A binder for this site on acyl carrier protein from Gammaproteobacteria has to cover exposed hydrophobic side chains while also accommodating the serine, charged groups and loop backbone around them. Burying the first kind of surface is generally favorable, but polar groups taken out of water need new partners. All structures and binding effects described here were predicted by a model, and experiments might show something different.

The target sequence was: MNYSEEIKAYICKELAPDVSPEILPNDCNLLKTGVIDSLSLVRLVAWLENEYDIPTGDLEIAPADFSSVISINEFINKHSAVMA

The starting design, a 94-residue minibinder, was: SRNRLYFFLVKDFYEILERRRIGRKQAPNIKAFRKLFEKEKRKAKDKEFAELLEDLVDDLEEFEEALEEDDDEEIDDVSDELIDVADPIIEFLA

Folding the sequences together gives this model.
């Protein structure tokens, strides 16, 4: 499944309102560029848990899992309890 | 691992606090941060670490209130307290 539009919409609306989803590349490193930081990362993880029913508390997660829209999309596909 | 994630989170938070980059708009983010460390406090097996996390959680709660009230003096005071609490947590996780 491709969740990139949903991921970009959340990031740009809730976490980084100065960034337009149209100009955010899917492979942009969100942590290194400062689009997201430690506080917004926690909020992103909580959103992923609620939106995609991912049991994040049971998973071994690292900052690299959320380094880009591509990585976040892969994380959702790997761990979502909601199967298509 | 979880330790590497928490090390990143607290260390980056420390730097954000030092730069005074946290204002009223970040209150929901601070709440999410507090809820994460409340869960980790309950899971912590090391008593000293659990006490450090309790101090962090308590100060984050004060920070949330100060941010929601837009009380600049309290925001500054609690930022300094949070920096002091973050130091030993970073050292523990290193």

From the binder's first helix, Leu5, Phe8 and Leu9 covered a patch including target Leu31, Leu41, Val42, Ile61 and Pro63, while binder Asp12 hydrogen-bonded to target Ser38. Binder Phe13, loop residue Ile22 and the second helix gathered around target Leu39, and that helix also reached target Arg43.

The first step combined F13I, I22V and N29E, and the predicted effect was strongly negative. All three original binder residues had touched target Leu39, and Asn29 had also hydrogen-bonded to target Arg43. The variant could not be placed reliably, so its contacts were unknown. Thinner cover over Leu39 was a plausible cause, but the step did not separate the edits.

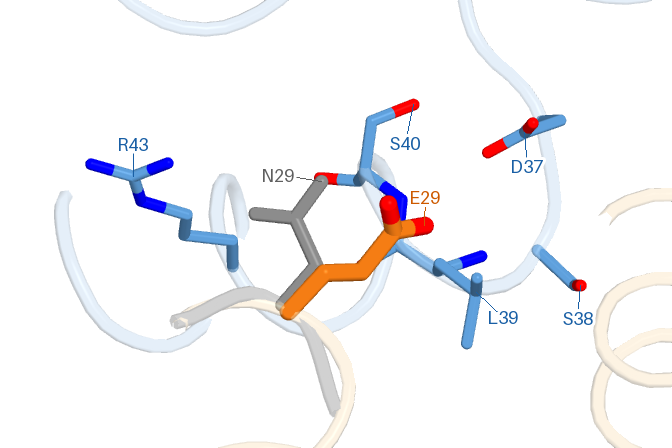
N29E is overlaid on the earlier pose near target Asp37, Ser38, Leu39, Ser40 and Arg43, with the old side chain gray, the new one orange and target residues blue. Each close-up shows one of several predicted models, with close polar atoms joined by dashes; the text counts only contacts that most of the models share.

S1N left predicted binding about the same. At the binder's N-terminus, Ser1 had made a backbone hydrogen bond to target Glu60, whereas Asn1 only grazed target Glu60 and Ile61. Binder Phe33 also lost contact with target Ser38. Neither interaction appeared essential, and the starting design remained the current lead.

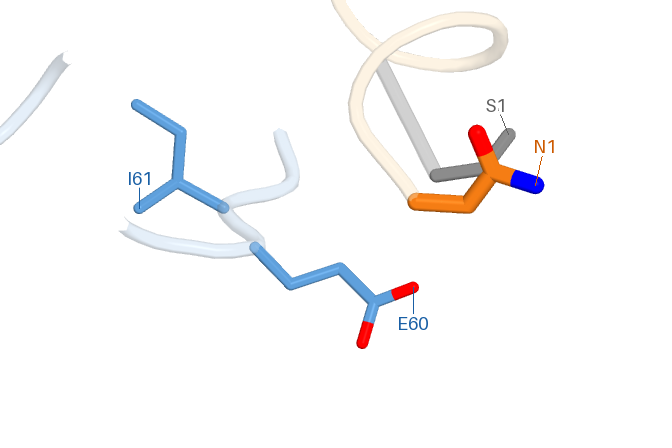
S1N is shown beside target Glu60 and Ile61.

F13I alone gave a poorer predicted binder. The ring of binder Phe13 had rested on target Leu39, and with isoleucine no dependable arrangement of the complex emerged. A smaller, beta-branched side chain may have been a poor substitute for the broad aromatic face.

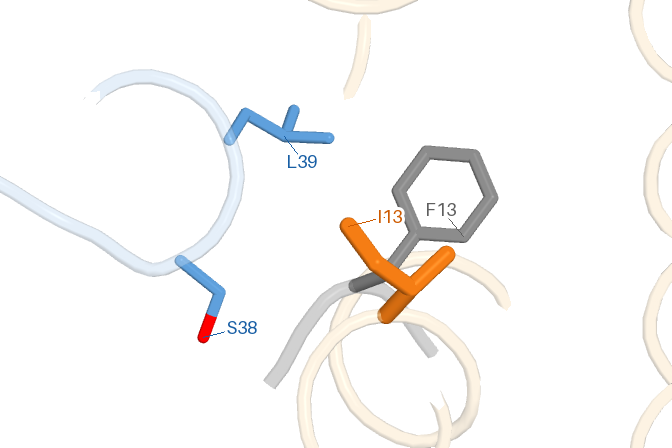
F13I appears with target Ser38 and Leu39.

L5F was predicted to boost binding. Leu5, in the binder's first helix, had contacted target Ile61 and Pro63. Phe5 kept both and added target Leu41 and Ala62, although binder Phe33 slipped off target Ser38. The larger ring probably filled the space between the target's helix and loop more completely. This variant became the current lead.

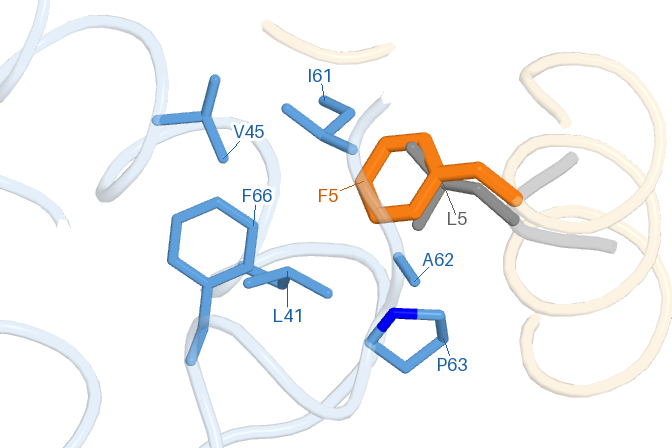
L5F is shown among target Leu41, Val45, Ile61, Ala62, Pro63 and Phe66.

With S1Y, the predicted effect was negative. Binder Tyr1 made the same backbone hydrogen bond to target Glu60 as serine had, and its ring found no steady partner. The contacts did not explain the decline.

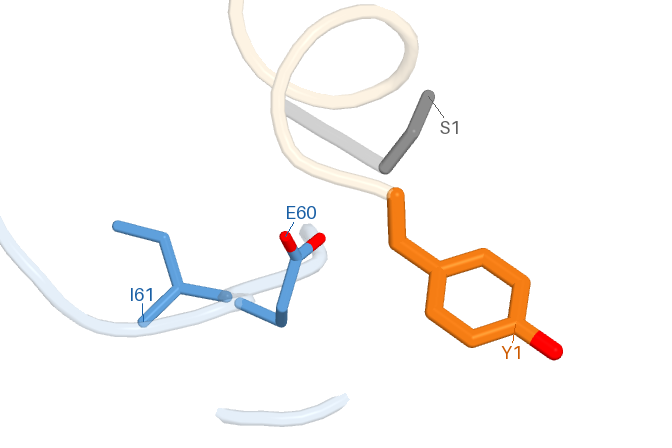
S1Y appears next to target Glu60 and Ile61.

The next step, L17A, was predicted to diminish binding. Neither leucine nor alanine at this first-helix position touched the target steadily. Elsewhere, binder Ile22 lost target Leu39, while binder Phe13 and Phe33 regained contacts with target Ser38. Leu17 may have supported the binder's own fold, which would make the cost indirect.

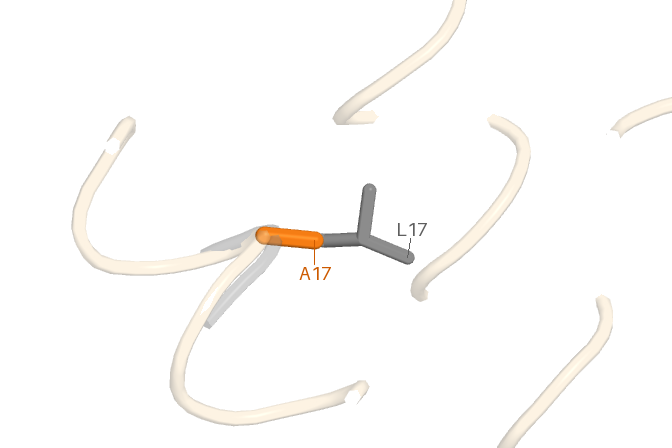
L17A is shown with no target residue close enough to draw.

F13I, now tried alongside the retained Phe5, produced a much poorer predicted binder. Ile13 still touched target Leu39, as phenylalanine had, but the binder's N-terminal contacts changed. Binder Ser1 lost its hydrogen bond to target Glu60, and binder Arg2 left target Ile61 and switched a hydrogen bond from the backbone of target Thr56 to that of Gly57. The ring at position 13 may therefore have helped seat the whole helix.

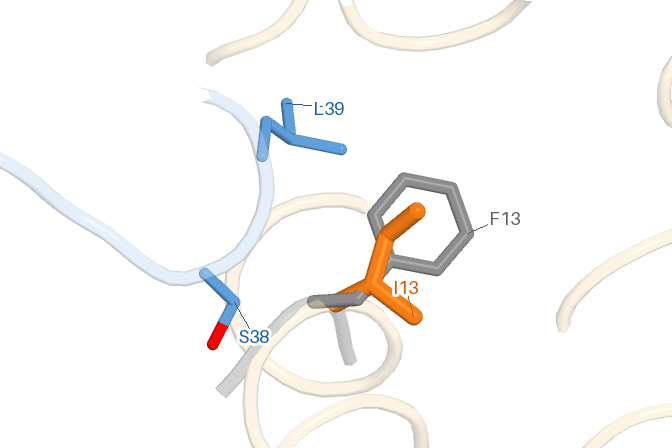
F13I is drawn against target Ser38 and Leu39.

D12N had a negative predicted effect. Binder Asp12 had hydrogen-bonded to both the backbone and the side chain of target Ser38, and Asn12 stayed against that serine but kept only the backbone bond. A carboxylate offers two accepting oxygens where an amide offers one, which probably suited aspartate to this spot despite the nearby target Asp37.

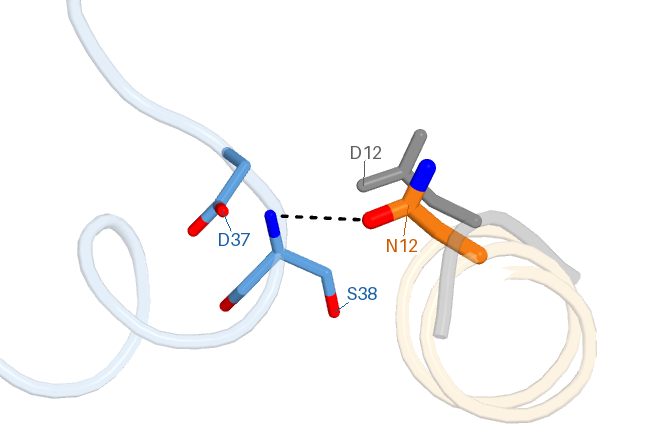
D12N is shown with target Asp37 and Ser38.

Together, L9H, P28F and N29M were predicted to diminish binding sharply. Binder Leu9 had lain against target Ser38 and Val42, binder Pro28 had brushed target Arg43, and binder Asn29 had hydrogen-bonded to that arginine. The variant had no trustworthy placement. A polar histidine on a hydrophobic surface and the removal of the asparagine amide were both possible costs, but no edit could be singled out.

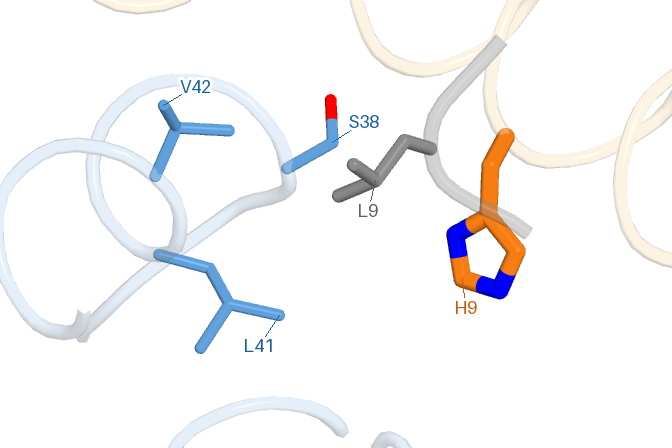
L9H is overlaid on the earlier pose beside target Ser38, Leu41 and Val42.

The F8M variant was a poorer predicted binder. Phe8, on the binder's first helix, had spanned target Leu31, Leu41 and Pro63, whereas Met8 reached only Pro63. Methionine is hydrophobic too, but its narrow, flexible chain apparently could not cover the patch as a ring did.

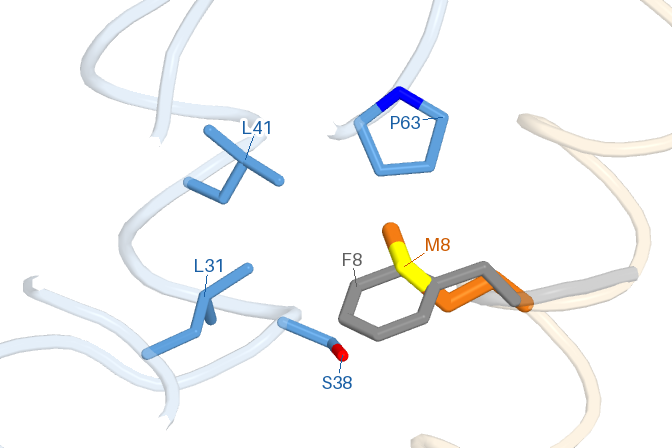
F8M appears among target Leu31, Ser38, Leu41 and Pro63.

For A32M, the predicted effect was positive. Ala32, in the binder's second helix, had scarcely reached target Val42 and Arg43, while Met32 lay against Arg43, plausibly along the hydrocarbon part of its side chain. Binder Phe5 also gained target Val45, and binder Arg2 formed a hydrogen bond between its backbone and that of target Ile61. These gains seemed to outweigh several costs: binder Ile22 and Asn29 left target Leu39, binder Ser1 lost its bond to target Glu60, and binder Asp12 came near the like charge of target Asp37. A32M joined L5F in the current lead.

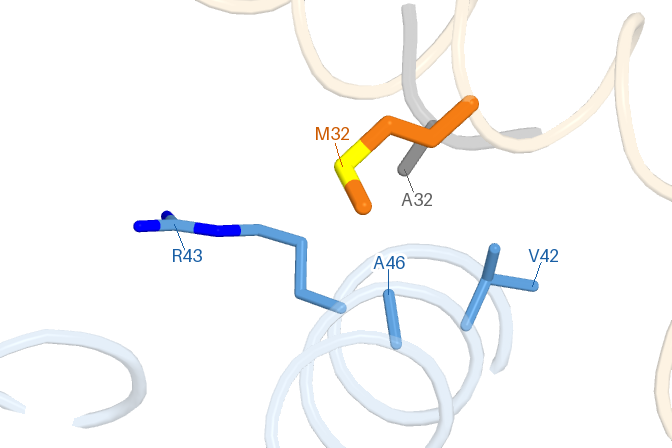
A32M is shown near target Val42, Arg43 and Ala46.

Combining R2Q, L9M and L36R made no appreciable difference to predicted binding. Binder Arg2 had engaged target Thr56, Leu59, Glu60 and Ile61, but Gln2 kept only a bond to the Leu59 backbone and contact with Glu60. Binder Met9 touched the same residues as leucine had. Binder Arg36, replacing a leucine that had grazed target Val42, made a salt bridge with target Glu49 and hydrogen-bonded to target Thr56. Elsewhere, binder Met32 gained target Val42, binder Phe5 lost target Val45, and binder Arg20 lost a salt bridge to target Asp37. Gains and losses may have cancelled, and the edits were not kept.

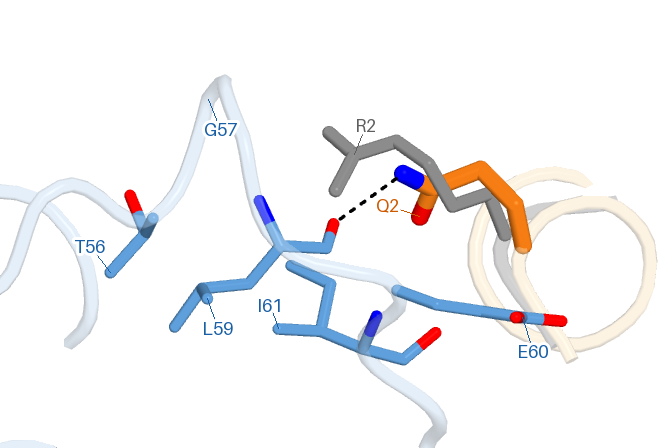
R2Q is drawn with target Thr56, Gly57, Leu59, Glu60 and Ile61.

L17A, repeated with Met32 in place, had a strongly negative predicted effect. Binder position 17 again had no steady contact with the target, yet binder Phe5 lost target Val45 and the salt bridge from binder Arg20 to target Asp37 disappeared. This too suggested that the leucine held other parts of the binder in position.

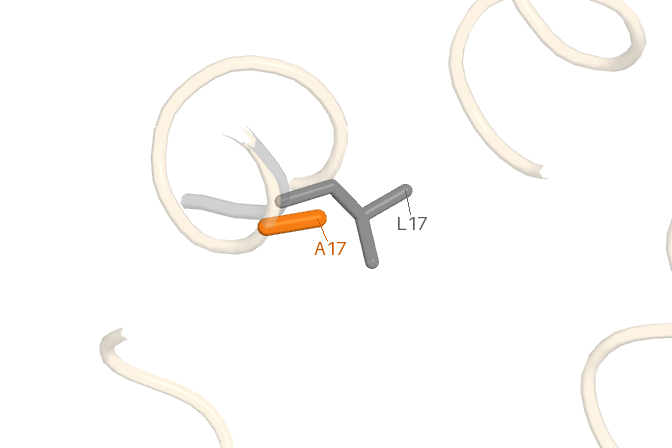
L17A is drawn on the binder, with no target residue in range.

F8W was roughly neutral for predicted binding. Binder Trp8 kept the phenylalanine's contacts with target Leu31, Leu41 and Pro63 and extended to target Asp37 and Ser38. The added partners were polar, which may be why the larger ring brought no benefit. The current lead kept Phe8.

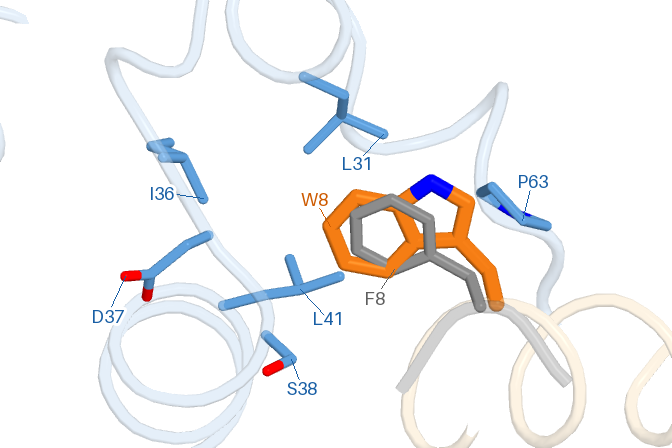
F8W is shown among target Leu31, Ile36, Asp37, Ser38, Leu41 and Pro63.

The step that combined N29D, L36Y and K39R gave a much better predicted binder. All three lay in the binder's second helix. Asn29 had only rested against target Arg43, whereas Asp29 formed a salt bridge with it and touched target Leu39. Binder Tyr36 settled onto target Val42, which leucine had hardly reached. Binder Arg39 paired with target Glu49, where lysine had made no steady contact. Matched charges and fuller packing probably outweighed the lost bridge from binder Arg20 to target Asp37, though each edit's share was unknown. All three entered the current lead.

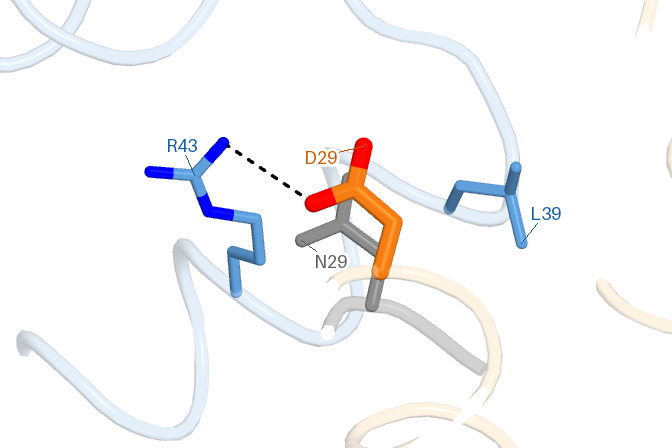
N29D appears beside target Leu39 and Arg43.

F8W, D12N and L17A together were predicted to diminish binding greatly. Binder Phe8 had covered target Leu31 and Leu41, binder Asp12 had held target Ser38, and binder Leu17 had lain off the interface. No reliable pose was found for the variant. The result agreed with the earlier declines for D12N and L17A alone, without revealing how the edits interacted.

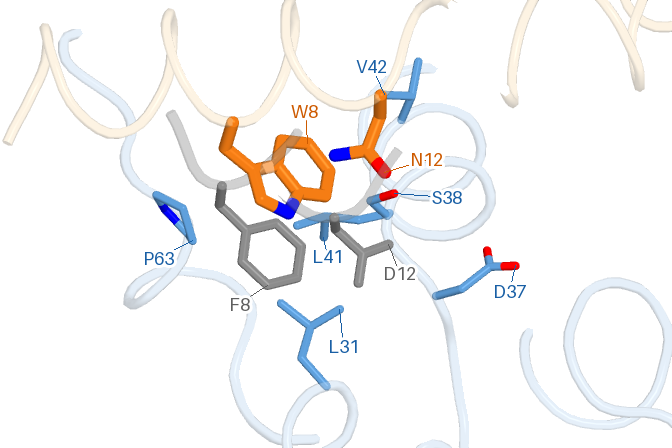
F8W and D12N are shown with target Leu31, Asp37, Ser38, Leu41, Val42 and Pro63.

For D29Y, I30V and F33S, the predicted effect was strongly negative. All three original binder residues had touched target Leu39, with Asp29 also bridging to target Arg43 and Phe33 covering target Ser38 and Val42. The variant's placement was too uncertain to assign contacts. Removing the charge while shrinking two hydrophobic side chains probably undermined the second helix's fit.

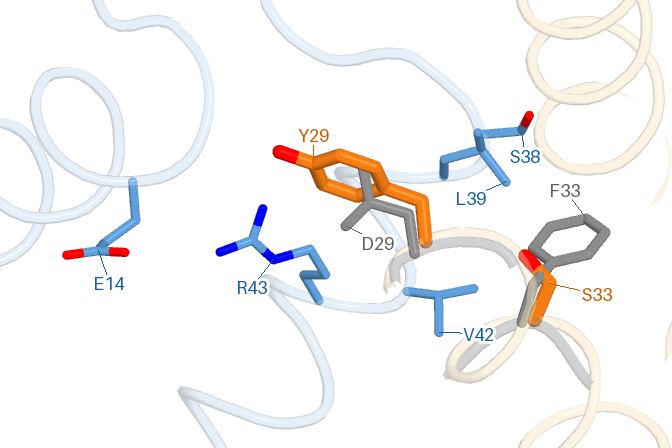
F33S and D29Y are overlaid on the earlier pose near target Glu14, Ser38, Leu39, Val42 and Arg43.

F8S yielded a far poorer predicted binder. Binder Ser8 gave up the ring's contacts with target Leu31 and Leu41 and merely skimmed target Pro63. Binder Asp12 no longer sat close to target Asp37, but any relief from repulsion apparently did not compensate for uncovering the hydrophobic patch.

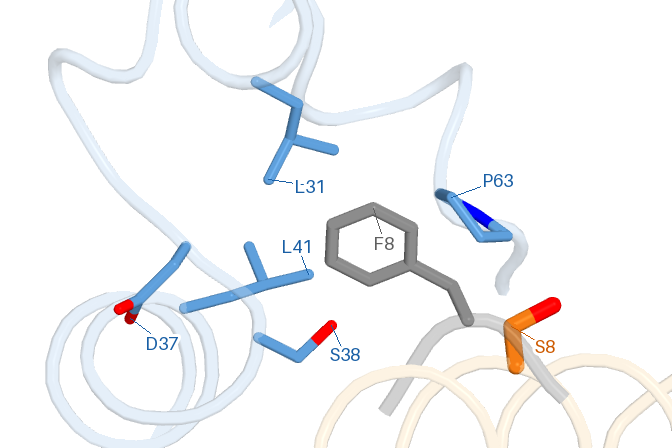
F8S is drawn among target Leu31, Asp37, Ser38, Leu41 and Pro63.

The best design overall carried L5F, N29D, A32M, L36Y and K39R. It was a far better predicted binder than the start, and its interface was modelled with confidence.

Its sequence was: SRNRFYFFLVKDFYEILERRRIGRKQAPDIKMFRKYFEREKRKAKDKEFAELLEDLVDDLEEFEEALEEDDDEEIDDVSDELIDVADPIIEFLA

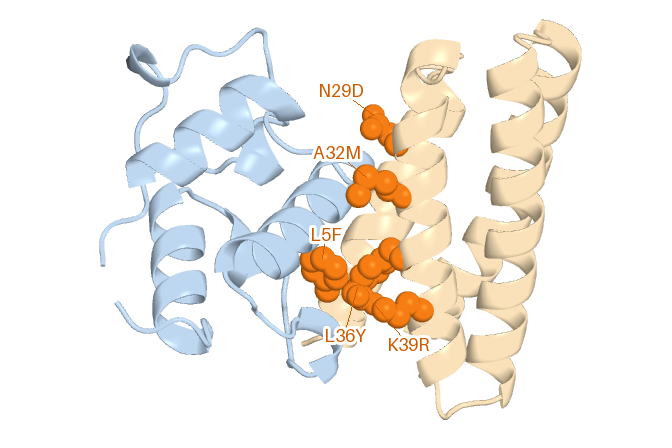
The whole final complex is shown with the target pale blue, the binder pale orange and side chains that differ from the start as orange spheres.

On the binder's first helix, the predictions favored aromatic side chains over the target's hydrophobic surface. Binder Phe5 ended up against target Leu41, Val45, Ile61, Ala62, Pro63 and Phe66. Binder position 8 did best with phenylalanine or tryptophan over target Leu31 and Leu41, and position 13 with phenylalanine on target Leu39. Between them, binder Leu9 covered target Leu41 and Val42, and aspartate at binder position 12 was the preferred partner for target Ser38.

On the second helix, they favored hydrophobic bulk flanked by complementary charges. Binder Ile30, Phe33 and Tyr36 covered the surface formed by target Leu39 and Val42, and binder Met32 lay on target Arg43. Binder Asp29 and Arg39 paired with target Arg43 and Glu49, respectively. Of these binder positions, only 32 was tested alone. Binder Arg2 and Lys43 added hydrogen bonds to the target's backbone around Gly57, though their separate value was not established.

The predictions argued against giving up the rings at binder positions 8 and 13, replacing Asp12 with its amide, putting tyrosine at position 1, or trimming Leu17, which mattered even without a steady contact with the target.